# Substitutions in a minibinder against FlgN

The binder covered a long, mostly helical surface of FlgN, a flagellar protein from Bacillota. Leucines, isoleucines and other nonpolar side chains ran along this surface, bordered by lysines and acidic residues.

Target sequence: MTKERIDKLIAITKKKRELLDSLLTLTNKQTLEIEKEEMDKLNYILDKKDGIIKEIDRLDLDFVNIFSQIKRDHSIEKIGELDVEVYPNLKELKEEVKEITSILASLSLIDEKNTKFIKEKLKETKLELKKVKDGKKAYKGYNPTMVGSMLIDEKK

Starting design, an 88-residue minibinder: EEEEEEEEEEEEEEEEEEELKERIEILLRMMYIPAALIYILQSGIAILRQFLDDDDDDVGVLEEAAEKAAETYKEYPRALRNVLRLLE

Backbone model:
Amino acid sequence: MTKERIDKLIAITKKKRELLDSLLTLTNKQTLEIEKEEMDKLNYILDKKDGIIKEIDRLDLDFVNIFSQIKRDHSIEKIGELDVEVYPNLKELKEEVKEITSILASLSLIDEKNTKFIKEKLKETKLELKKVKDGKKAYKGYNPTMVGSMLIDEKK
Amino acid sequence: EEEEEEEEEEEEEEEEEEELKERIEILLRMMYIPAALIYILQSGIAILRQFLDDDDDDVGVLEEAAEKAAETYKEYPRALRNVLRLLE
């Protein structure tokens, strides 16, 4: 029972690592496409990341359910309270969980860098929008009488 | 006839404005760390703490990362709260 449940947690963690590797690859590609301002490619990357994240959410729910069963069956608060001599596969589970930690740290660093680039691009784009709006007001209010020639090319 | 030229110019200006608004929306979408990424970080921390001492450097690194992500993202996903309750 508990040994088999720990094996399931290991399998779930290995699948999660594969998905996180894919997520890391997409996040690195996102950095390049932000710099190139390829908005269609960026939306595609975000859609792919959303799909991977949903699968990770599903795996995490399975993990939590199995985890809770073990804690309840043994009347413990932490899995570390289990005896590794009785359940040697706990060592492998701990190693797999620590490998995920490294990927998560890398994702966080790249996301932080991407956020800085995005903030810069957002600031630039808001300024451009303001210029377009201000130019529309200035043109219509300031220049209509100064460009006073009539155009009749439409029909007459 | 001048009205038709004015409408065409106004339509072009409206298209440029809408294109810039769409770019802003995409950029804002990217500014969110997706709710599940915040959850993934905090879930990883909670799971790791089941095996490690409180002063482990790996835990501290992930906690700092999760705090920075939370500052960027203003609302918790409902799923994240439910999982955190189950782990505690």

All structures and outcomes were computed, and none was tested by experiment. Each mutant was made from the running best and compared with it.

## Mutant 1

Lysine went in place of Glu1, at the binder's tip, which had no steady target contact. The mutant performed on a par with the starting design in silico and was set aside. Lys1 found no partner either, which probably explained why reversing the charge mattered little.

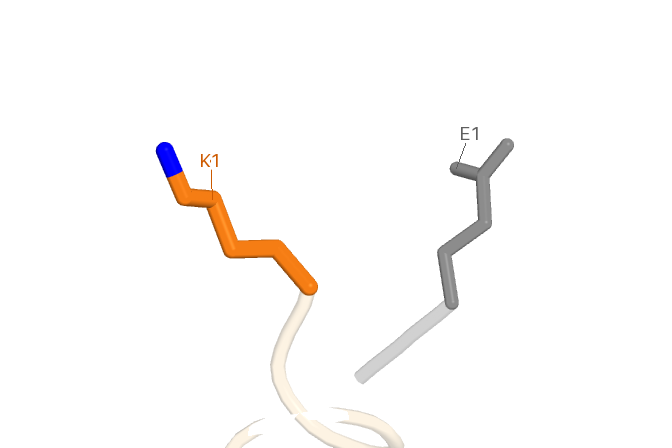
Lysine (orange) in place of Glu1 (gray), with the old binder overlaid on the new pose and no target residue (otherwise blue) near enough to draw. Only one of the repeated predictions is pictured each time, with dashes for its possible hydrogen bonds; the text follows the consensus of the predictions, so the two can differ.

## Mutant 2

Phenylalanine was put in place of Leu52, a binder loop residue that grazed target Lys94. This mutant outperformed the starting design in silico and became the running best. Phe52 packed against target Lys98, and the neighboring binder Phe51 gained target Phe67 and Val97. The broad ring probably suited the nonpolar stretch of the lysine side chain.

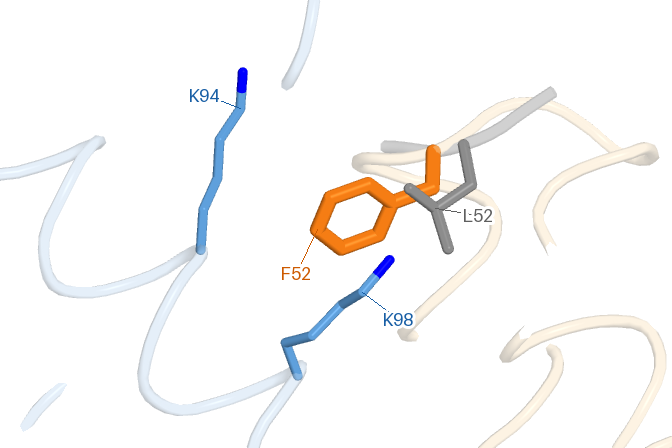
Phenylalanine in place of Leu52, with target Lys94 and Lys98.

## Mutant 3

The binder received methionine in place of both Leu48 and Phe51, and isoleucine in place of Phe52. Leu48 had touched target Val97; Phe51, target Phe67, Ile79, Leu93, Lys94 and Val97; and Phe52, target Lys98.

In silico, the combination underperformed and was dropped. Met48 made only glancing contact, Met51 lost Ile79 and Val97, and Ile52 had no steady partner. Thinner packing was the likely cause, though no single substitution could be blamed.

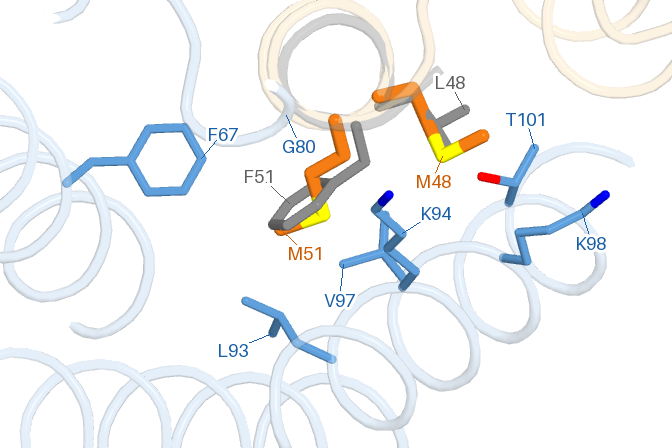
Methionine in place of Phe51 and Leu48, with target residues including Phe67, Leu93 and Val97.

## Mutant 4

Tyrosine went in place of binder Leu27, which lay against target Ile118, Lys121 and Leu122. The mutant matched the running best in silico and was not kept. Tyr27 retained those partners and added target Met39, suggesting room for a ring but little benefit from one.

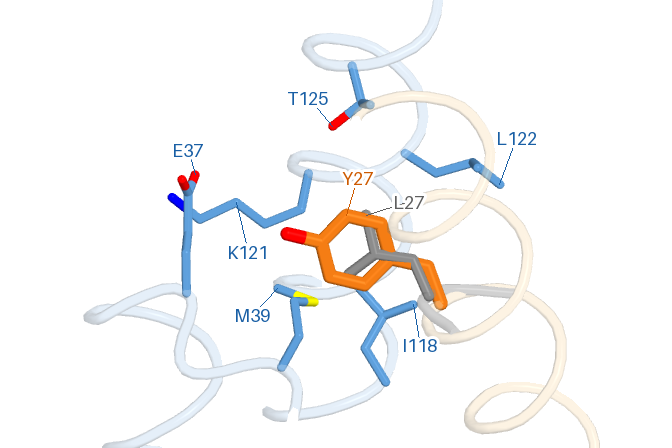
Tyrosine in place of Leu27, with target residues including Met39, Ile118, Lys121 and Leu122.

## Mutant 5

Valine was tried in place of Glu3, a binder loop residue with no lasting target contact. Performance in silico was essentially unchanged, and the running best stayed. Val3 likewise remained clear of the target.

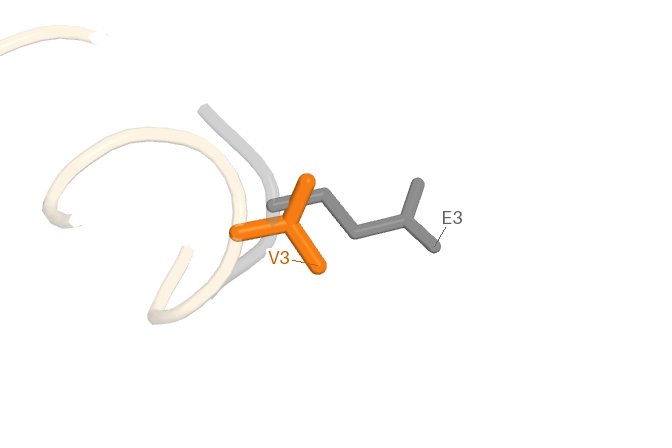
Valine in place of Glu3, with no target residue close enough to draw.

## Mutant 6

This mutant had leucine in place of Glu14, which brushed target Lys136, and phenylalanine in place of Leu28, which packed on target Leu122. It drew level with the running best in silico and was set aside. Leu14 and Phe28 only skimmed those same partners, so the added nonpolar surface apparently found little to cover.

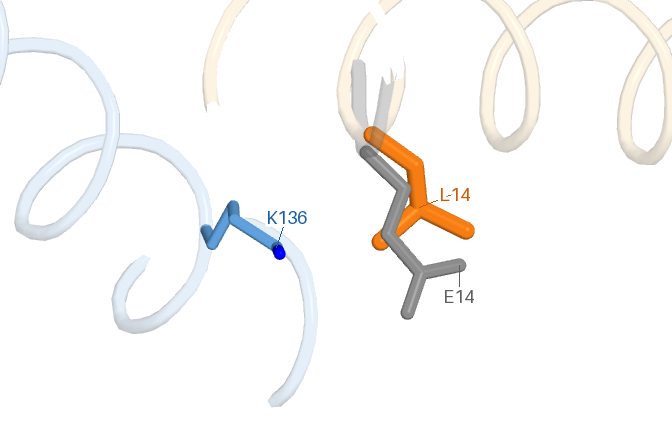
Leucine in place of Glu14, with target Lys136.

## Mutant 7

Asparagine went in place of Leu20, and glutamine in place of Glu75. Leu20 had rested on target Thr125, Glu128 and Leu129, while Glu75 formed a salt bridge with target Lys119.

The pair underperformed in silico and was discarded. Asn20 kept the same neighbors, but Gln75 lost steady contact. Either a polar amide beside Leu129 or the missing salt bridge could have been responsible.

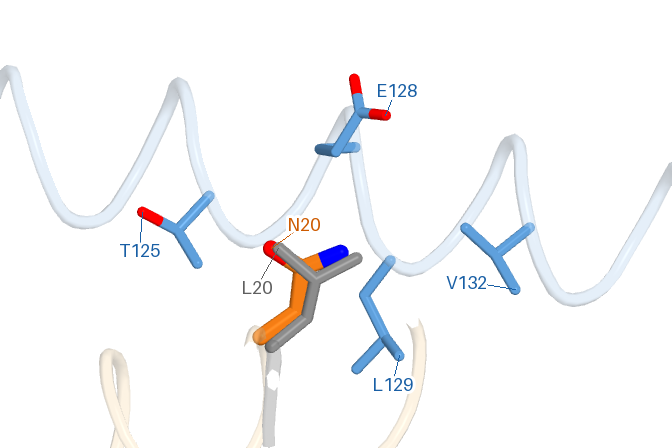
Asparagine in place of Leu20, with target Thr125, Glu128, Leu129 and Val132.

## Mutant 8

The substitutions were glutamine in place of Glu13, glutamate in place of Pro34 and alanine in place of Leu48. Glu13 had lightly touched target Val132 and Lys136, and Pro34 target Asp111 and Thr115; Leu48 packed on target Val97.

No clear difference emerged in silico, and none was retained. Gln13 hydrogen-bonded to the Val132 backbone. Glu34 made a hydrogen bond with target Gln30 and a salt bridge with target Lys49, but sat near the like-charged Asp111. Ala48 barely reached Val97. Gains and losses may have canceled.

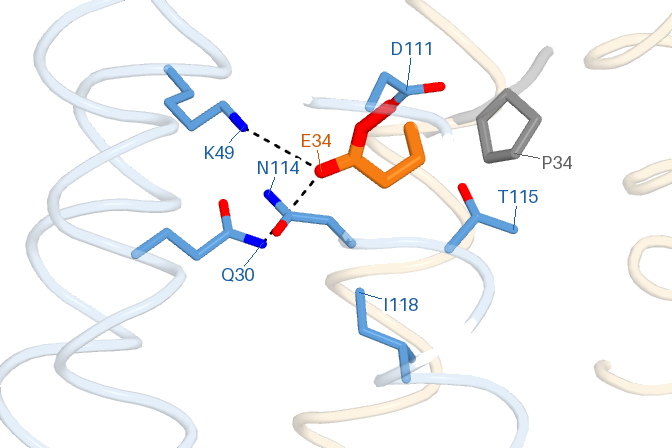
Glutamate in place of Pro34, with target residues including Gln30, Lys49 and Asp111.

## Mutant 9

Threonine went in place of Glu10, which formed a salt bridge with target Lys140, and glycine in place of Arg81, which had no steady partner. The mutant tied with the running best in silico and was not kept. Neither new residue engaged the target, so that salt bridge appeared dispensable.

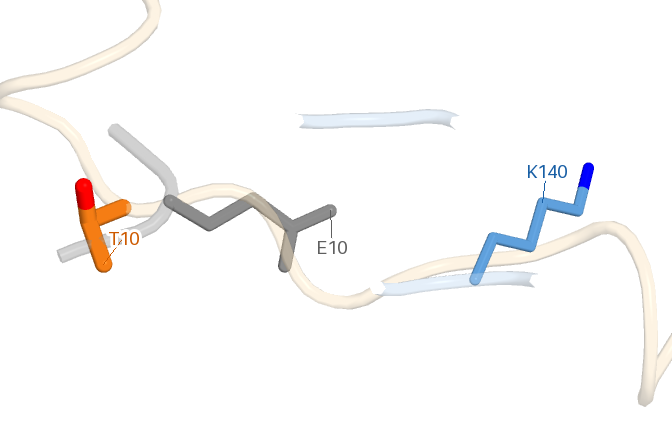
Threonine in place of Glu10, with target Lys140.

## Mutant 10

Proline alone was put in place of Glu10, the partner of target Lys140. In silico it neither outperformed nor underperformed, and the running best stood. Pro10 made no steady contact. Proline usually disrupts helices, but was perhaps tolerated this close to the start of the binder's first helix.

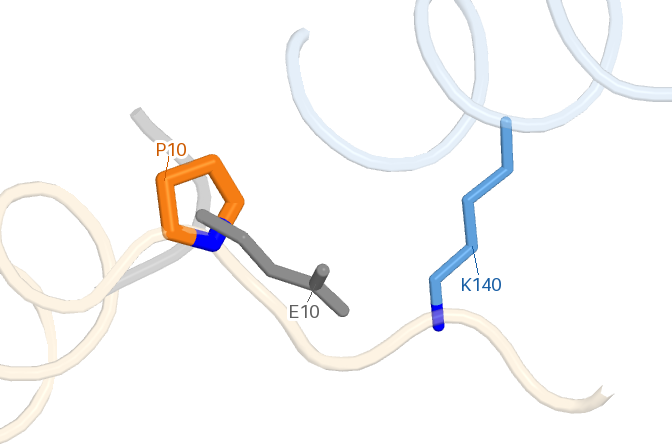
Proline in place of Glu10, with target Lys140.

## Mutant 11

Tyrosine went in place of Phe51, and histidine in place of Asp58. Phe51 had sat among target Phe67, Ile79, Leu93, Lys94 and Val97; Asp58 packed on target Lys98 and Thr101 and formed a salt bridge with that lysine.

This mutant underperformed in silico and was dropped. Tyr51 lost Phe67 and Val97. His58 kept its packing, but Lys98 lost its salt bridges to both position 58 and binder Asp56. A hydroxyl in a nonpolar pocket and the lost charge pairing were both plausible causes.

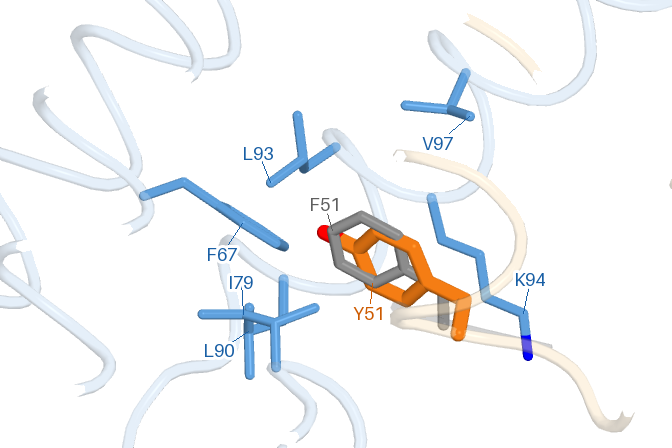
Tyrosine in place of Phe51, with target residues including Phe67, Ile79, Leu93 and Val97.

## Mutant 12

Proline in place of Glu10, the partner of target Lys140, was combined with tyrosine in place of Leu41, which packed on target Leu104.

The mutant outperformed the running best in silico, and both substitutions were carried forward. Pro10 again had no steady contact, while Tyr41 spanned target Leu104 and Ser108. Binder Leu37 and Ile40 also gained target Ile53. Since proline alone had been neutral, the tyrosine's longer reach probably supplied the gain.

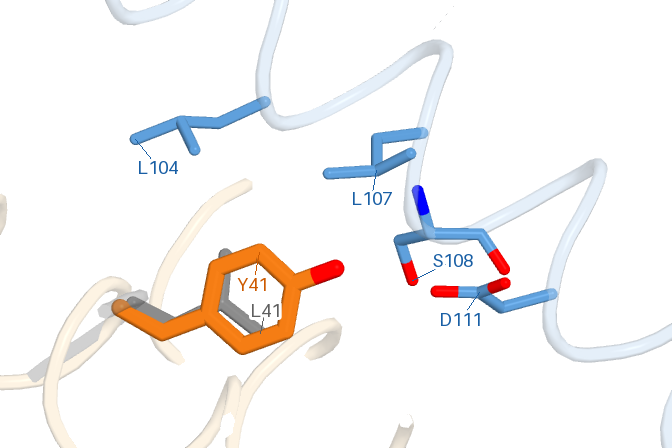
Tyrosine in place of Leu41, with target Leu104, Leu107, Ser108 and Asp111.

## Mutant 13

Lysine went in place of Arg49, which grazed target Lys78, and isoleucine in place of Ala79, which grazed target Leu122. Together they outperformed in silico, giving a new running best.

Lys49 still only brushed Lys78, and Ile79 lightly touched target Lys119 and Leu122, so direct contacts explained little. Elsewhere, binder Val83 gained packing on Leu122 and binder Glu14 a salt bridge with target Lys136, hinting at a small shift in fit.

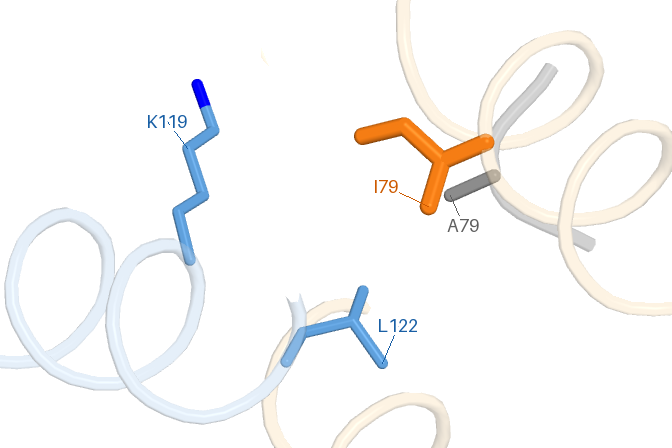
Isoleucine in place of Ala79, with target Lys119 and Leu122.

## Mutant 14

Valine was put in place of both Glu7, which skimmed target Tyr139, and Tyr41, which packed on target Leu104 and Ser108. The result underperformed in silico and was not kept. Val7 had no steady contact, and Val41 lost Leu104 and scarcely reached Ser108. This fitted a preference for a large side chain at position 41, although Val7 may have contributed.

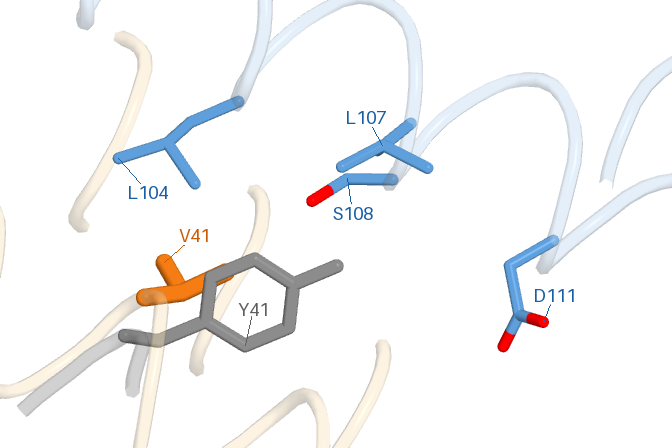
Valine in place of Tyr41, with target Leu104, Leu107, Ser108 and Asp111.

## Mutant 15

The binder received valine in place of Glu3, tyrosine in place of Glu22 and histidine in place of Arg29. Neither glutamate had a steady partner. Arg29 had packed on target Leu46, hydrogen-bonded to target Asn43 and formed salt bridges with target Asp47 and Asp50.

In silico, this mutant outperformed the running best and replaced it. Val3 stayed free, as when it had been neutral alone. Tyr22 packed on target Met39 and hydrogen-bonded to target Asp40, while His29 kept Leu46 and hydrogen-bonded to Asp50. The gain probably came from these latter substitutions, whose shares could not be separated.

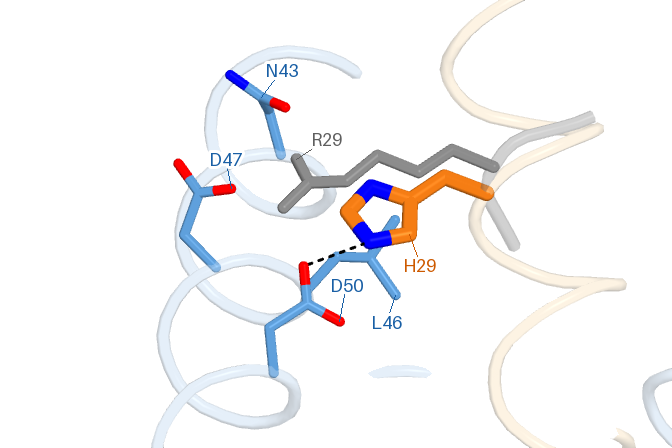
Histidine in place of Arg29, with target Asn43, Leu46, Asp47 and Asp50.

## Mutant 16

Tyrosine went in place of Arg23, aspartate in place of Phe52 and glutamine in place of Ala65. Arg23 had formed a salt bridge with target Glu37 and packed on target Met39. Phe52 lay on target Lys94 and Lys98, and Ala65 brushed target Ser108.

The mutant underperformed in silico and was discarded. Tyr23 packed on target Glu37, Met39 and Thr125 without the salt bridge. Asp52 traded the ring's packing for a salt bridge with target Lys78. Gln65 packed on target Ser108, Leu109 and Glu112, hydrogen-bonding to the last, while binder Tyr41 lost a hydrogen bond to the Ser108 backbone. The losses apparently outweighed the additions.

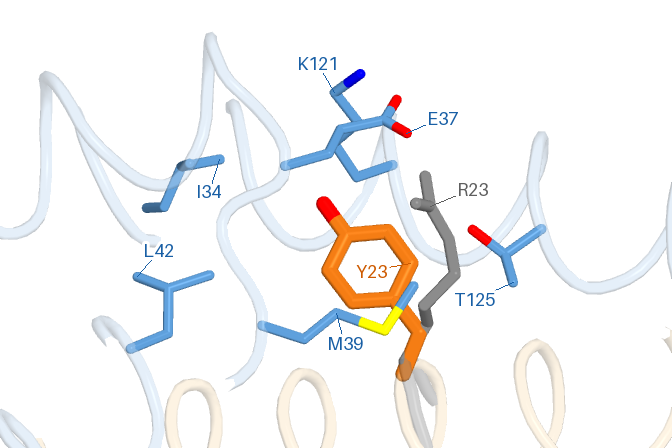
Tyrosine in place of Arg23, with target residues including Glu37, Met39 and Thr125.

## The overall best design

Mutant 15 was the overall best. It outperformed the starting design by a wide margin in silico, with a confidently predicted interface, and carried Val3, Pro10, Tyr22, His29, Tyr41, Lys49, Phe52 and Ile79.

Final sequence: EEVEEEEEEPEEEEEEEEELKYRIEILLHMMYIPAALIYIYQSGIAILKQFFDDDDDDVGVLEEAAEKAAETYKEYPRILRNVLRLLE

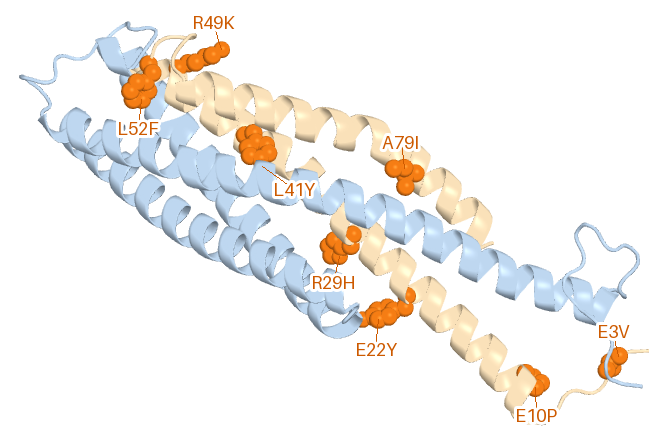
The final complex, with the target pale blue, the binder pale orange and side chains differing from the start as orange spheres.

## What the predictions favor against FlgN

The modelled interface rested on nonpolar side chains along the binder's first helix. Leu20, Ile24, Leu27, Met30 and Met31 covered the target from Ile118 to Leu129, Leu37 and Ile40 met target Ile53, and Ile47 and Phe51 occupied the patch around target Phe63, Phe67 and Val97.

The predictions favored phenylalanine at binder position 52, against target lysines, and tyrosine at 41, across target Leu104 and Ser108. Tyr22 and His29, introduced together, combined packing with hydrogen bonds to target aspartates. The favored design also kept binder Asp56 and Asp58 paired with target Lys98, Glu75 with target Lys119, and Arg23 with target Glu37.

Substitutions to avoid, all seen only in combinations, were valine at binder position 41, methionine or tyrosine at 51, isoleucine or aspartate at 52, asparagine at 20, and removal of the charge at 23, 58 or 75. Changes at binder positions 1, 3 and 10 made little predicted difference.